Side-chain variation in an antibody Fv modelled against a Cytobacillus SCP2 domain-containing protein

The surface that the antibody covers on its target, an SCP2 domain-containing protein from Cytobacillus, consists mainly of strands and neighbouring loops. The strands present leucine, threonine and arginine side chains, while the loops add lysines and aspartates. None of the antibodies described here has been made or assayed, and both their structures and their binding are predictions.

Target sequence: MKEVTAAFIHEVKTKGHLAVFLKGVTFTLCIRTKDKILCIRFQNGDVKICTPEPTDTYDVLITGTEERICSILMGNEKLRSAIRAKNILVDSTFRRLLFLESLFLLSKQRVS

Starting Fv: VH: QITLKESGPTLVKPTQTLTLTCTFSGFPLNRVAMSISWIRQPPGKALEWLASINKELEKDYNPSLKSRLTVTKDTSKNQVVLTMTNMDPVDTATYYCARLREFRFEYWGQGTLVTVSS VL: DIQMTQSPSSLSTSVGDRVTITCRASQDIMFLLAWYQQKPGKAPKLLIYDTDRLQSGVASRFSGSGSGTDFTFTISSLQPEDVATYFCQQGVLTSTTFGQGTKLEIK

Computed backbone of the complex, before any changes:
């Protein structure tokens, strides 16, 4: 879901304590469902949606249903918990997995 | 041009250790989400995945064969090496290396037949 | 460990016929299933990935469908060059498993 991803990026950019986590961090995260793919570029403090190119590669791939991916992006479900429950699949190093789990939880959107 | 090629002995005696090399080109193994895998196929039988290795030297092994398998990568060469100990005639198969990306194998080597007999 | 059960094990039919092969996973693999063609003495060739996505350069007579645990591979009109063995494959989690294969022949 593009809207949920944009909201996640907004939270990450506006929460000052998260800006420190992003310093010096450079990688590409791709998130895909059956019919959709969305990529997020992390580049030395900047975070933006990017367009995947046919020859491009990613550093992390998250695969799942739109519902589960949105739940993770919103900080409502831990990344490792979703992997253990087989609700999503993640192709990543362990270090990047832990980084993303923390980032998704710390950027949790407030309801109300 | 993406290519993979298996090399190594074609005949091995029972109890010996098999060492196979996969030489790849046309892509750097520069993504975590990309791995080189070894897959074997006994004559007339199903494909069996053996092992995978990625850029970060993370390794996965078929649990039923894990005690006999080692996969390594030479970072100065585009080569992945499979070692399988204590070979037996039932291990006679064609051995492939292939590139795994996005849960599928788009590129395969031509395979090498390894026969285990006395 | 995910078991892939493929049927039939062999099939003999005529040029122009519709061919259907099924694959069942022992647990839910969402849409993450691929189909391969293998001719004697050759490596497998990827035909279909993500259940129904046609690999580049693959003829449009090949198709796939299904989800979860039950998947189907179809050749809409069998051609002589389609004589081969066909395999399904999943790569969910840290393991990869293949179906036992379906040998397709022409009468």
């Amino acid at each position: 879901m593009k809207e949920v991803t944009a909201a996640f990026i907004h939270e990450v950019k506006t929460k000052g304590h998260l800006a420190v986590f992003l310093k010096g961090v450079t990688f590409t995260l791709c998130i895909r469902t059956k019919d959709k793919i969305l990529c997020i570029r992390f580049q030395n403090g900047d975070v933006k949606i990017c367009t995947p190119e046919p020859t491009d590669t990613y550093d992390v791939l998250i695969t799942g249903t739109e519902e589960r991916i949105c739940s993770i992006l919103m900080g409502n479900e831990k990344l490792r918990s979703a992997i253990r429950a087989k609700n999503i699949l993640v192709d990543s190093t362990f270090r990047r997995l832990l980084f993303l789990e923390s980032l998704f939880l710390l950027s949790k959107q407030r309801v109300s | 041009q993406i290519t993979l090629k298996e090399s190594g002995p074609t005949l091995v005696k029972p109890t010996q250790t098999l060492t196979l090399t996969c030489t790849f080109s046309g892509f750097p193994l520069n993504r975590v989400a990309m791995s080189i895998s070894w897959i074997r196929q006994p004559p007339g039988k199903a494909l069996e995945w053996l092992a995978s290795i990625n850029k970060e030297l993370e390794k996965d092994y078929n649990p039923s064969l894990k005690s006999r398998l080692t996969v390594t990568k030479d970072t100065s060469k585009n080569q992945v090496v499979l070692t399988m100990t204590n070979m037996d005639p039932v291990d006679t198969a064609t051995y492939y290396c292939a590139r795994l990306r996005e849960f599928r194998f788009e590129y395969w080597g031509q395979g090498t037949l390894v026969t285990v007999s006395s | 460990d995910i078991q892939m059960t493929q049927s039939p094990s062999s099939l003999s039919t005529s040029v122009g016929d519709r061919v259907t092969i099924t694959c069942r996973a022992s647990q839910d693999i969402m849409f993450l299933l691929a189909w391969y063609q293998q001719k004697p003495g050759k490596a497998p060739k990827l035909l279909i990935y993500d259940t129904d996505r046609l690999q580049s350069g693959v003829a449009s007579r090949f198709s796939g469908s299904g989800s979860g645990t039950d998947f189907t591979f179809t050749i809409s009109s069998l051609q002589p060059e389609d004589v081969a063995t066909y395999f399904c494959q999943q790569g969910v989690l840290t393991s990869t498993t293949f179906g036992q294969g379906t040998k397709l022949e022409i009468k």

Numbering runs sequentially along each chain. Antibody residues carry the label VH or VL, and unlabelled residues belong to the target. Each mutant is built on and compared with the current lead, initially the starting Fv.

Following mutation of VH arginine 101 to leucine, the complex shows impaired predicted binding. The arginine, in CDR-H3, hydrogen bonds to the backbone of Asp56 in a target loop. A leucine side chain cannot make this bond, which may explain the loss, although the mutant cannot be placed reliably on the target. The starting Fv remains the lead.

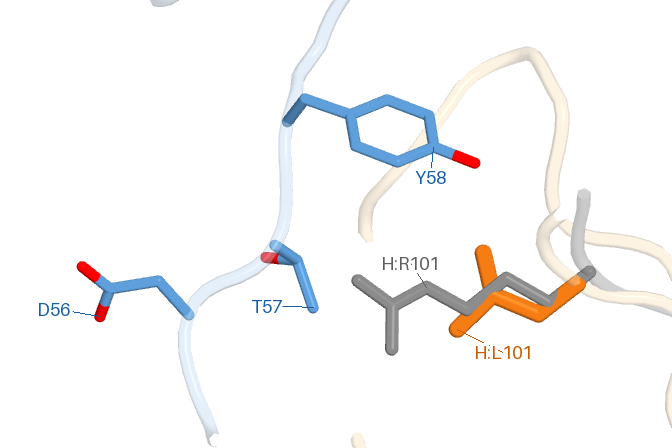
VH arginine 101 to leucine, overlaid on the earlier pose, with the old side chain in gray, the new one in orange and target Asp56, Thr57 and Tyr58 in blue. The close-ups each come from a single predicted structure, whose polar contacts are dashed; only those that persist from model to model count as bonds in the text.

Changing VH phenylalanine 103 to tyrosine is predicted to make the Fv bind better. This CDR-H3 ring keeps its contact with Leu89, now also rests against Thr63, and gains a hydrogen bond to Asp91. The added hydroxyl plausibly suits a hydrophobic patch with a polar edge. Nearby, VH Glu102 gains a hydrogen bond to Tyr58, while VH Val32 moves from Ser92 and Thr93 to Asp91. This mutant becomes the current lead.

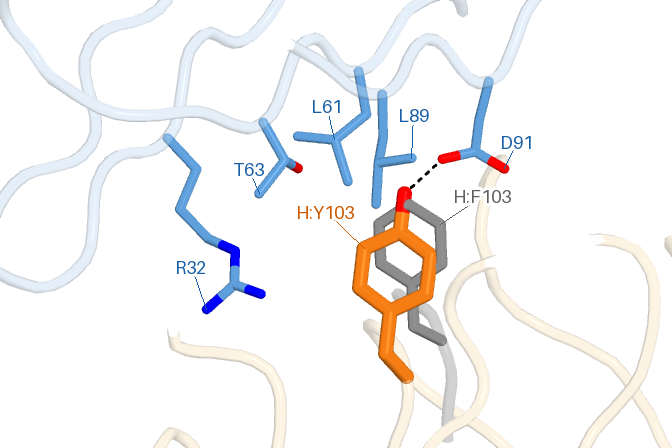
VH phenylalanine 103 to tyrosine, with target Thr63, Leu89 and Asp91.

The computed verdict on VL leucine 93 to glutamate is that binding holds steady. Both side chains lie against Lys86 from CDR-L3, and glutamate adds a salt bridge to it, but VL Val92 loses contact with Leu89. The lost packing, or the cost of stripping water from the charges, may cancel the gain. The mutation is not kept.

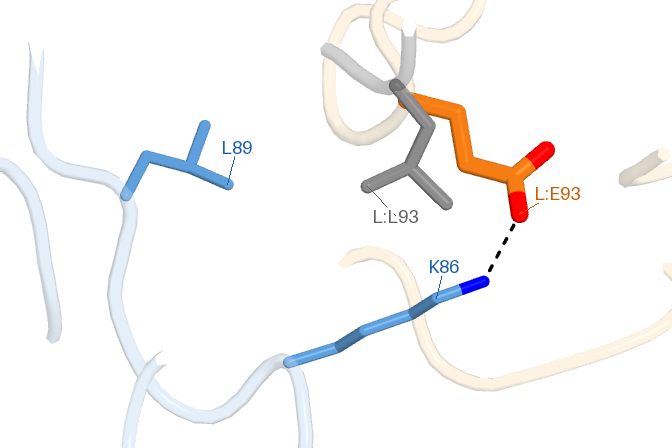
VL leucine 93 to glutamate, with target Lys86 and Leu89.

The variant combining VL leucine 32 to tyrosine and VL leucine 93 to tyrosine is expected to bind worse. In CDR-L1, VL Tyr32 preserves the contact with Thr63 and adds a hydrogen bond to its backbone, whereas VL Tyr93 only grazes Lys86, against which leucine packs. The Fv shifts, perhaps to accommodate the larger rings, but neither mutation can be blamed alone. Both are set aside.

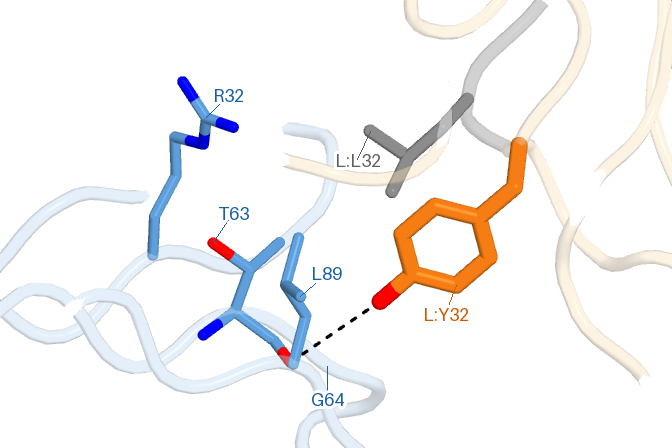
VL leucine 32 to tyrosine, with target Thr63, Gly64 and Leu89.

After mutation of VH glutamate 102 to arginine, the complex shows weaker modelled binding. The glutamate, in CDR-H3, forms a salt bridge with Arg32 and a hydrogen bond with Tyr58. Arginine finds a different partner in Asp56 but brings positive charge close to Arg32, and in the shifted pose VH Tyr103 loses its bond to Asp91. An acid appears the better match here, and the lead retains it.

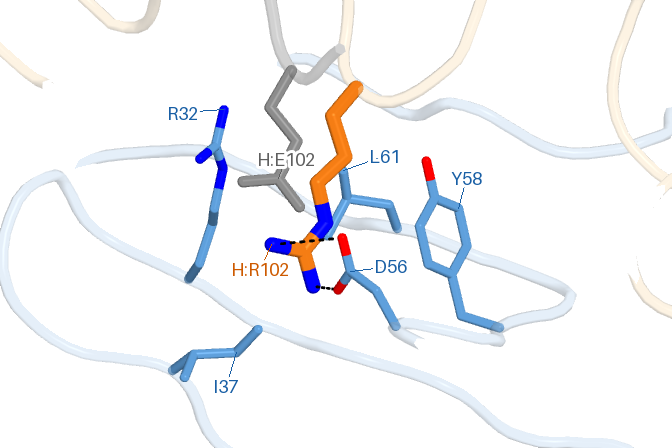
VH glutamate 102 to arginine, with target Arg32, Asp56 and Tyr58.

Together, VL arginine 53 to lysine and VL leucine 93 to glycine are predicted to make the Fv bind better. In CDR-L2, lysine preserves the hydrogen bond to the Lys34 backbone and, despite approaching that residue's positive charge, forms a salt bridge with Asp35. Arginine makes this bridge in the starting Fv but not in the current lead. Glycine gives up the contact with Lys86 and may let CDR-L3 settle more freely. The contributions cannot be separated, and both mutations are carried forward.

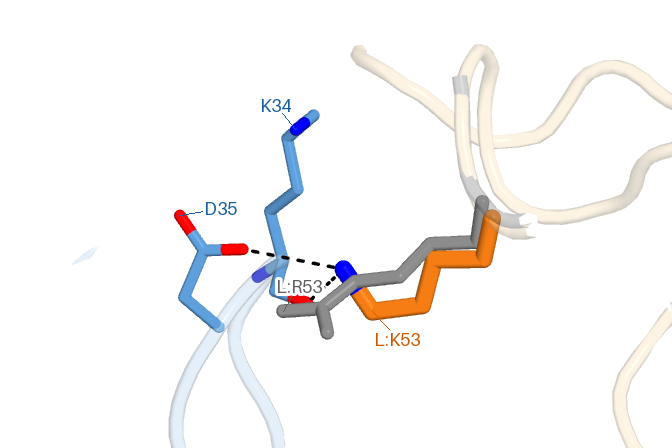
VL arginine 53 to lysine, with target Lys34 and Asp35.

For VH glutamate 106 to aspartate, the computed verdict is unchanged binding. Neither acid makes a lasting contact with the target from this CDR-H3 position. Elsewhere, VH Asn30 gains hydrogen bonds to the backbone of Thr55, Asp56 and Tyr58, while packing at Thr57 and Gly64 is lost. The current lead stands.

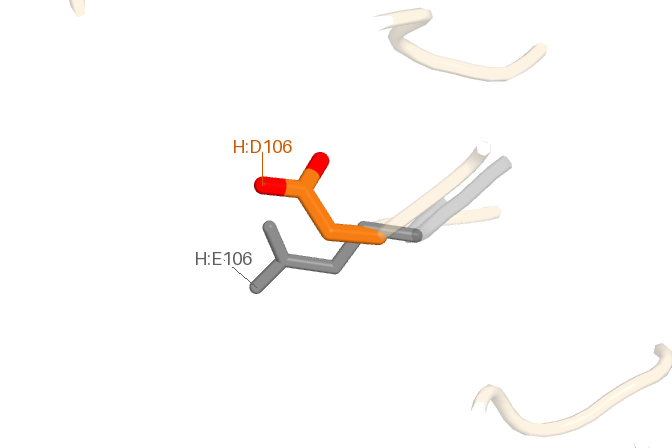
VH glutamate 106 to aspartate, with no target residue near enough to be drawn.

The mutant carrying VH arginine 31 to histidine, VH arginine 101 to serine, VL phenylalanine 31 to arginine and VL valine 92 to leucine is expected to bind far worse. In the lead, VH Arg31 bonds to the backbone of Thr55 and Asp56, and VH Arg101 brushes Asp56 and Tyr58. VL Phe31 covers Thr33, Lys34 and Thr63, and VL Val92 meets Leu89. Disturbing both chains' contacts at once may be too much, but no dependable pose emerges to locate the damage. None of these mutations is kept.

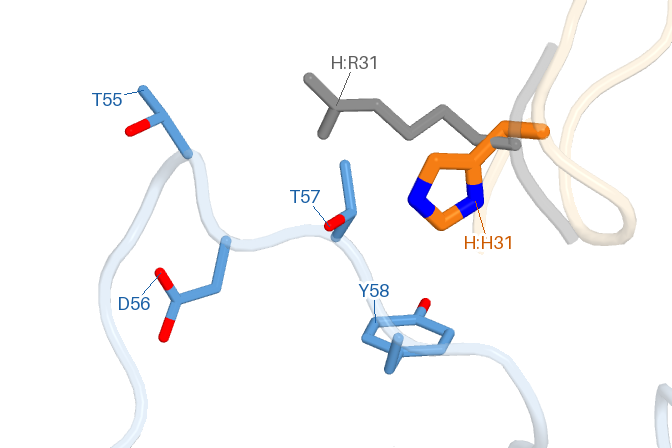
VH arginine 31 to histidine, overlaid on the earlier pose, with target Thr55, Asp56, Thr57 and Tyr58.

Following the VH mutations alanine 33 to serine, glutamate 56 to asparagine, arginine 104 to phenylalanine and glutamate 106 to aspartate, the complex shows improved predicted binding. In CDR-H1, VH Ser33 trades alanine's contact with Asp91 for a glancing one with Asp56, and in CDR-H2, VH Asn56 sits more firmly against Thr93 than glutamate does. VH Phe104 and VH Asp106 make no persistent target contact, but losing the arginine removes a positive charge near Arg32. VH Glu102 also switches its hydrogen bond from Tyr58 to Thr63. Relief of repulsion is a plausible contribution, although only the aspartate has been examined alone, with no clear effect. The whole set enters the current lead.

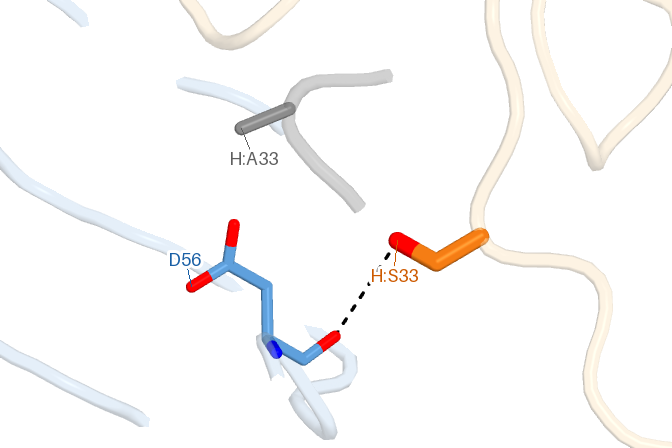
VH alanine 33 to serine beside target Asp56, with the old Fv overlaid on the new pose.

Combining VH arginine 101 to leucine, VH tyrosine 103 to phenylalanine, VL leucine 32 to glutamine and VL glycine 91 to alanine is predicted to make the Fv bind far worse. In the lead, VH Tyr103 and VL Leu32 press on Leu89, VL Gly91 just reaches it, and VH Arg101 skims Asp56. The mutant has no trustworthy pose. Both VH replacements are the less favored residues in earlier comparisons, and a polar glutamine may further weaken the packing around Leu89. The lead is unchanged.

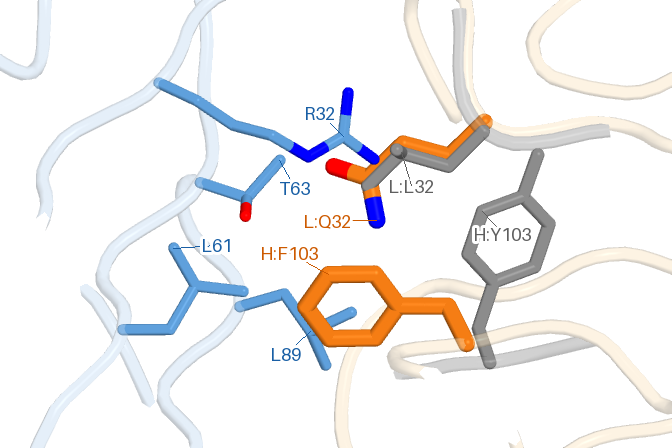
VL leucine 32 to glutamine and VH tyrosine 103 to phenylalanine, overlaid on the earlier pose, with target Leu61, Thr63 and Leu89.

The computed verdict on VH arginine 101 to tyrosine, VH glutamate 102 to arginine, VH tyrosine 103 to arginine and VL valine 92 to threonine is greatly worsened binding. In a shifted pose, VH Tyr101 lies against Tyr58, VH Arg103 pairs with Asp91 while still touching Leu89, and VL Thr92 meets Leu89 instead of Lys86. However, the salt bridge from VH Glu102 to Arg32 disappears, and VL Met30 leaves Gly64 and Thr65. The new contacts apparently fail to compensate, and the mutant is dropped.

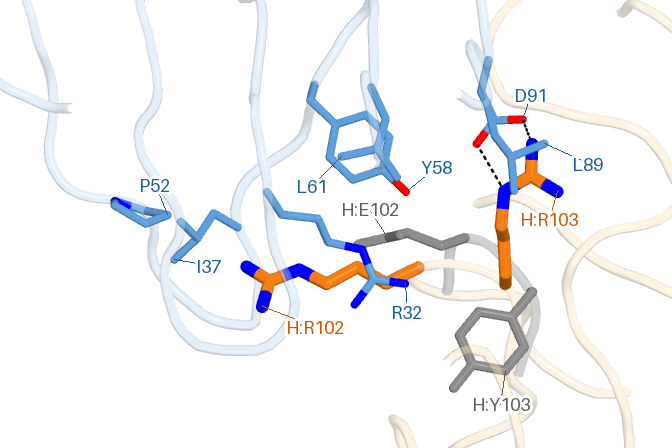
VH glutamate 102 to arginine and VH tyrosine 103 to arginine near target Arg32, Tyr58, Leu89 and Asp91, with the old Fv overlaid on the new pose.

The variant with VH lysine 55 to leucine, VH glutamate 102 to arginine, VL methionine 30 to tyrosine and VL lysine 53 to arginine is expected to bind much worse. It adopts a different pose, lacking the bond from VH Lys55 to the Tyr58 backbone and the bridge from VH Glu102 to Arg32. VL Tyr30 does not reproduce methionine's packing against Gly64, Thr65 and Asn87, and VL Arg53 leaves Lys34 for Asp56. The charge reversal, unfavorable by itself, probably contributes, but its share is unknown. The current lead is retained.

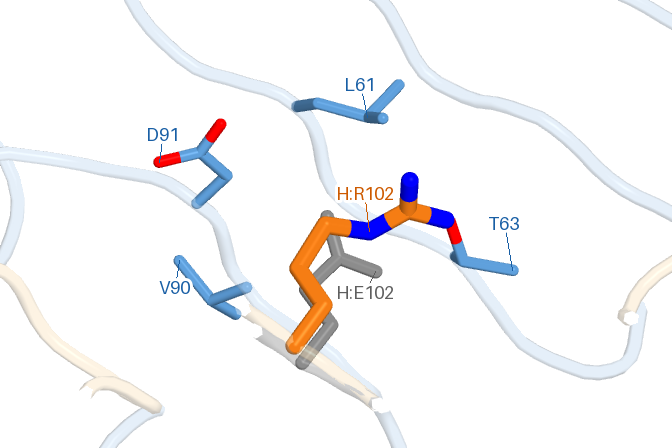
VH glutamate 102 to arginine near target Leu61, Thr63 and Asp91, with the old Fv overlaid on the new pose.

Following mutation of VL phenylalanine 31 to arginine alone, the complex shows severely impaired predicted binding. The CDR-L1 ring spans Thr33, Lys34, Thr63 and Gly64, whereas arginine finds no stable partner and the Fv binds in a different orientation. A flat, uncharged ring seems to fit this surface, where a positive side chain could be repelled by Arg32 and Lys34. Phenylalanine stays.

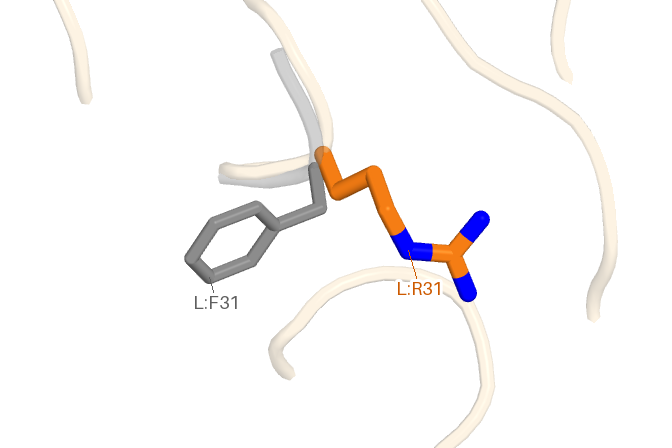
VL phenylalanine 31 to arginine, with the old Fv overlaid on the new pose and no target residue near enough to be drawn.

Changing VL glycine 93 to proline is predicted to make the Fv bind far worse. Glycine scarcely reaches Lys86, while proline packs against Leu89. The pose shifts, however, parting VH Glu102 from Arg32 and lifting VH Asn56 and VH Glu58 off Thr93. Proline's constrained backbone may reshape CDR-L3 enough to disturb these VH contacts, and the mutation is not adopted.

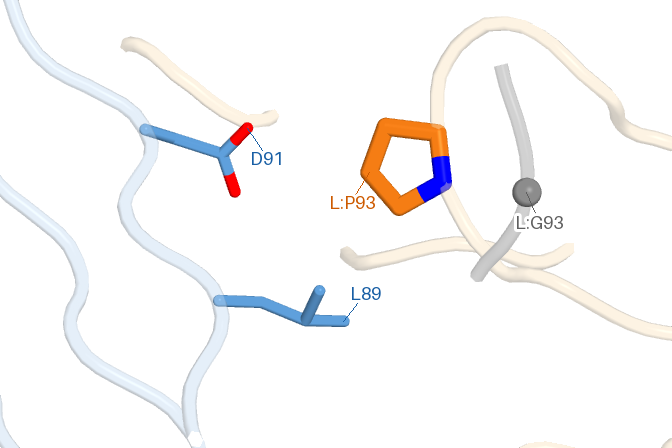
VL glycine 93 to proline near target Leu89 and Asp91, with the old Fv overlaid on the new pose.

For VH asparagine 56 to arginine with VL leucine 32 to phenylalanine, the computed verdict is roughly steady binding. Arginine exchanges the Thr93 contact for a salt bridge with Asp91 and packing against Ser92, and phenylalanine reaches Thr63 as well as Leu89. Meanwhile VH Glu58 loses Thr93 and VL Met30 loses Gly64, so gains and losses may balance. Neither mutation is carried forward.

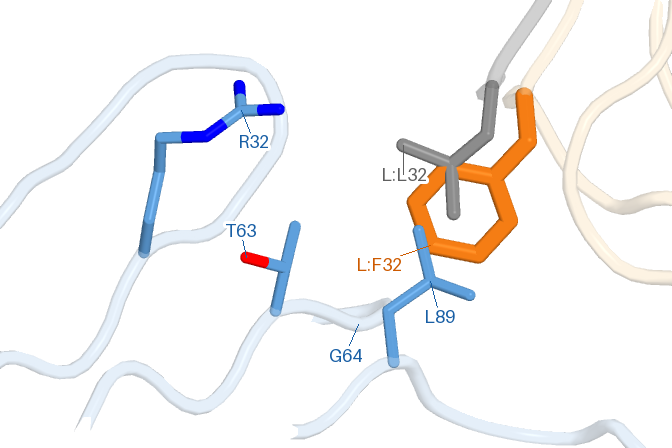
VL leucine 32 to phenylalanine, with target Thr63, Gly64 and Leu89.

The mutant pairing VH arginine 31 to serine with VL phenylalanine 31 to serine is expected to bind far worse. VH Arg31 only brushes Thr55 in the current lead, whereas VL Phe31 covers a surface that serine is too small to span. Loss of the ring is the likelier cause, although the paired mutations and the lack of a reliable pose leave this uncertain. The lead stays as it is.

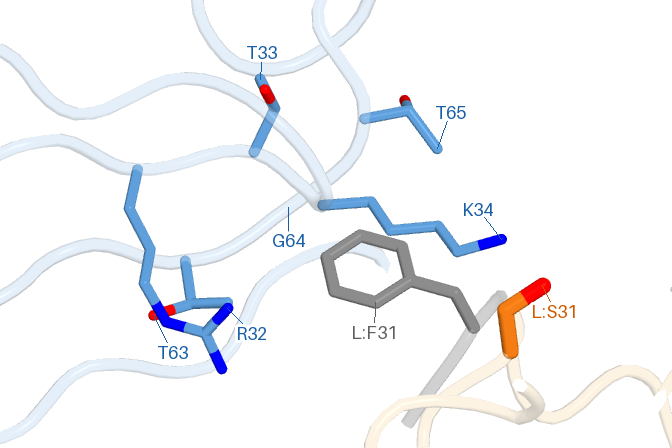
VL phenylalanine 31 to serine, overlaid on the earlier pose, with target Thr33, Lys34, Thr63 and Gly64.

The best design of the series differs from the start by VH Ser33, Asn56, Tyr103, Phe104 and Asp106, and by VL Lys53 and Gly93. It is predicted to bind far better than the starting Fv, and its interface is modelled with confidence.

Its sequence: VH: QITLKESGPTLVKPTQTLTLTCTFSGFPLNRVSMSISWIRQPPGKALEWLASINKNLEKDYNPSLKSRLTVTKDTSKNQVVLTMTNMDPVDTATYYCARLREYFFDYWGQGTLVTVSS VL: DIQMTQSPSSLSTSVGDRVTITCRASQDIMFLLAWYQQKPGKAPKLLIYDTDKLQSGVASRFSGSGSGTDFTFTISSLQPEDVATYFCQQGVGTSTTFGQGTKLEIK

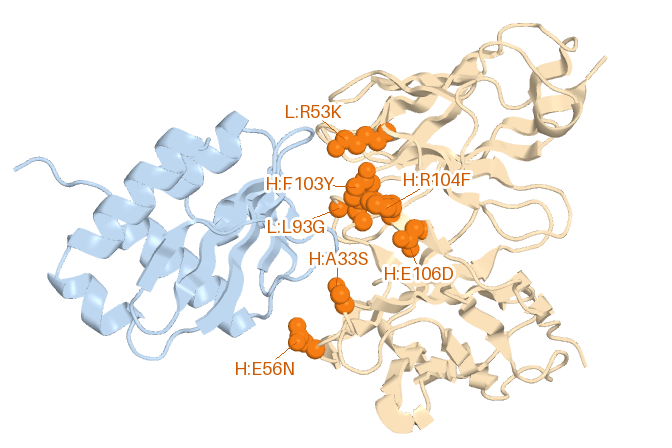
The final complex, with the target in pale blue, the Fv in pale orange and the side chains that differ from the start as orange spheres.

For this target, the predictions favor hydrophobic packing over the strands and adjacent loops: an aromatic ring at VL 31 across Thr33, Lys34, Thr63 and Gly64, methionine at VL 30 beside it, and VL Leu32 and VH Tyr103 against Leu89. Tyrosine ranks above phenylalanine at VH 103, although its bond to Asp91 is absent from the final model. They also favor acids facing the target's basic residues, with VH Glu102 and VL Asp50 at Arg32 and VL Asp52 at Lys34, though only the first is probed by mutation. Around the edge, VH Lys55 and VL Lys53 hydrogen bond to the target backbone, VH Asn56 and VH Glu58 cover Thr93, and VL Ile2 and VL Val92 meet Lys86.

The predictions disfavor arginine at VH 102 or VL 31, leucine in place of VH Arg101, and proline at VL 93. A new salt bridge or hydrogen bond is not in itself enough to improve predicted binding, particularly when the Fv shifts and gives up existing contacts.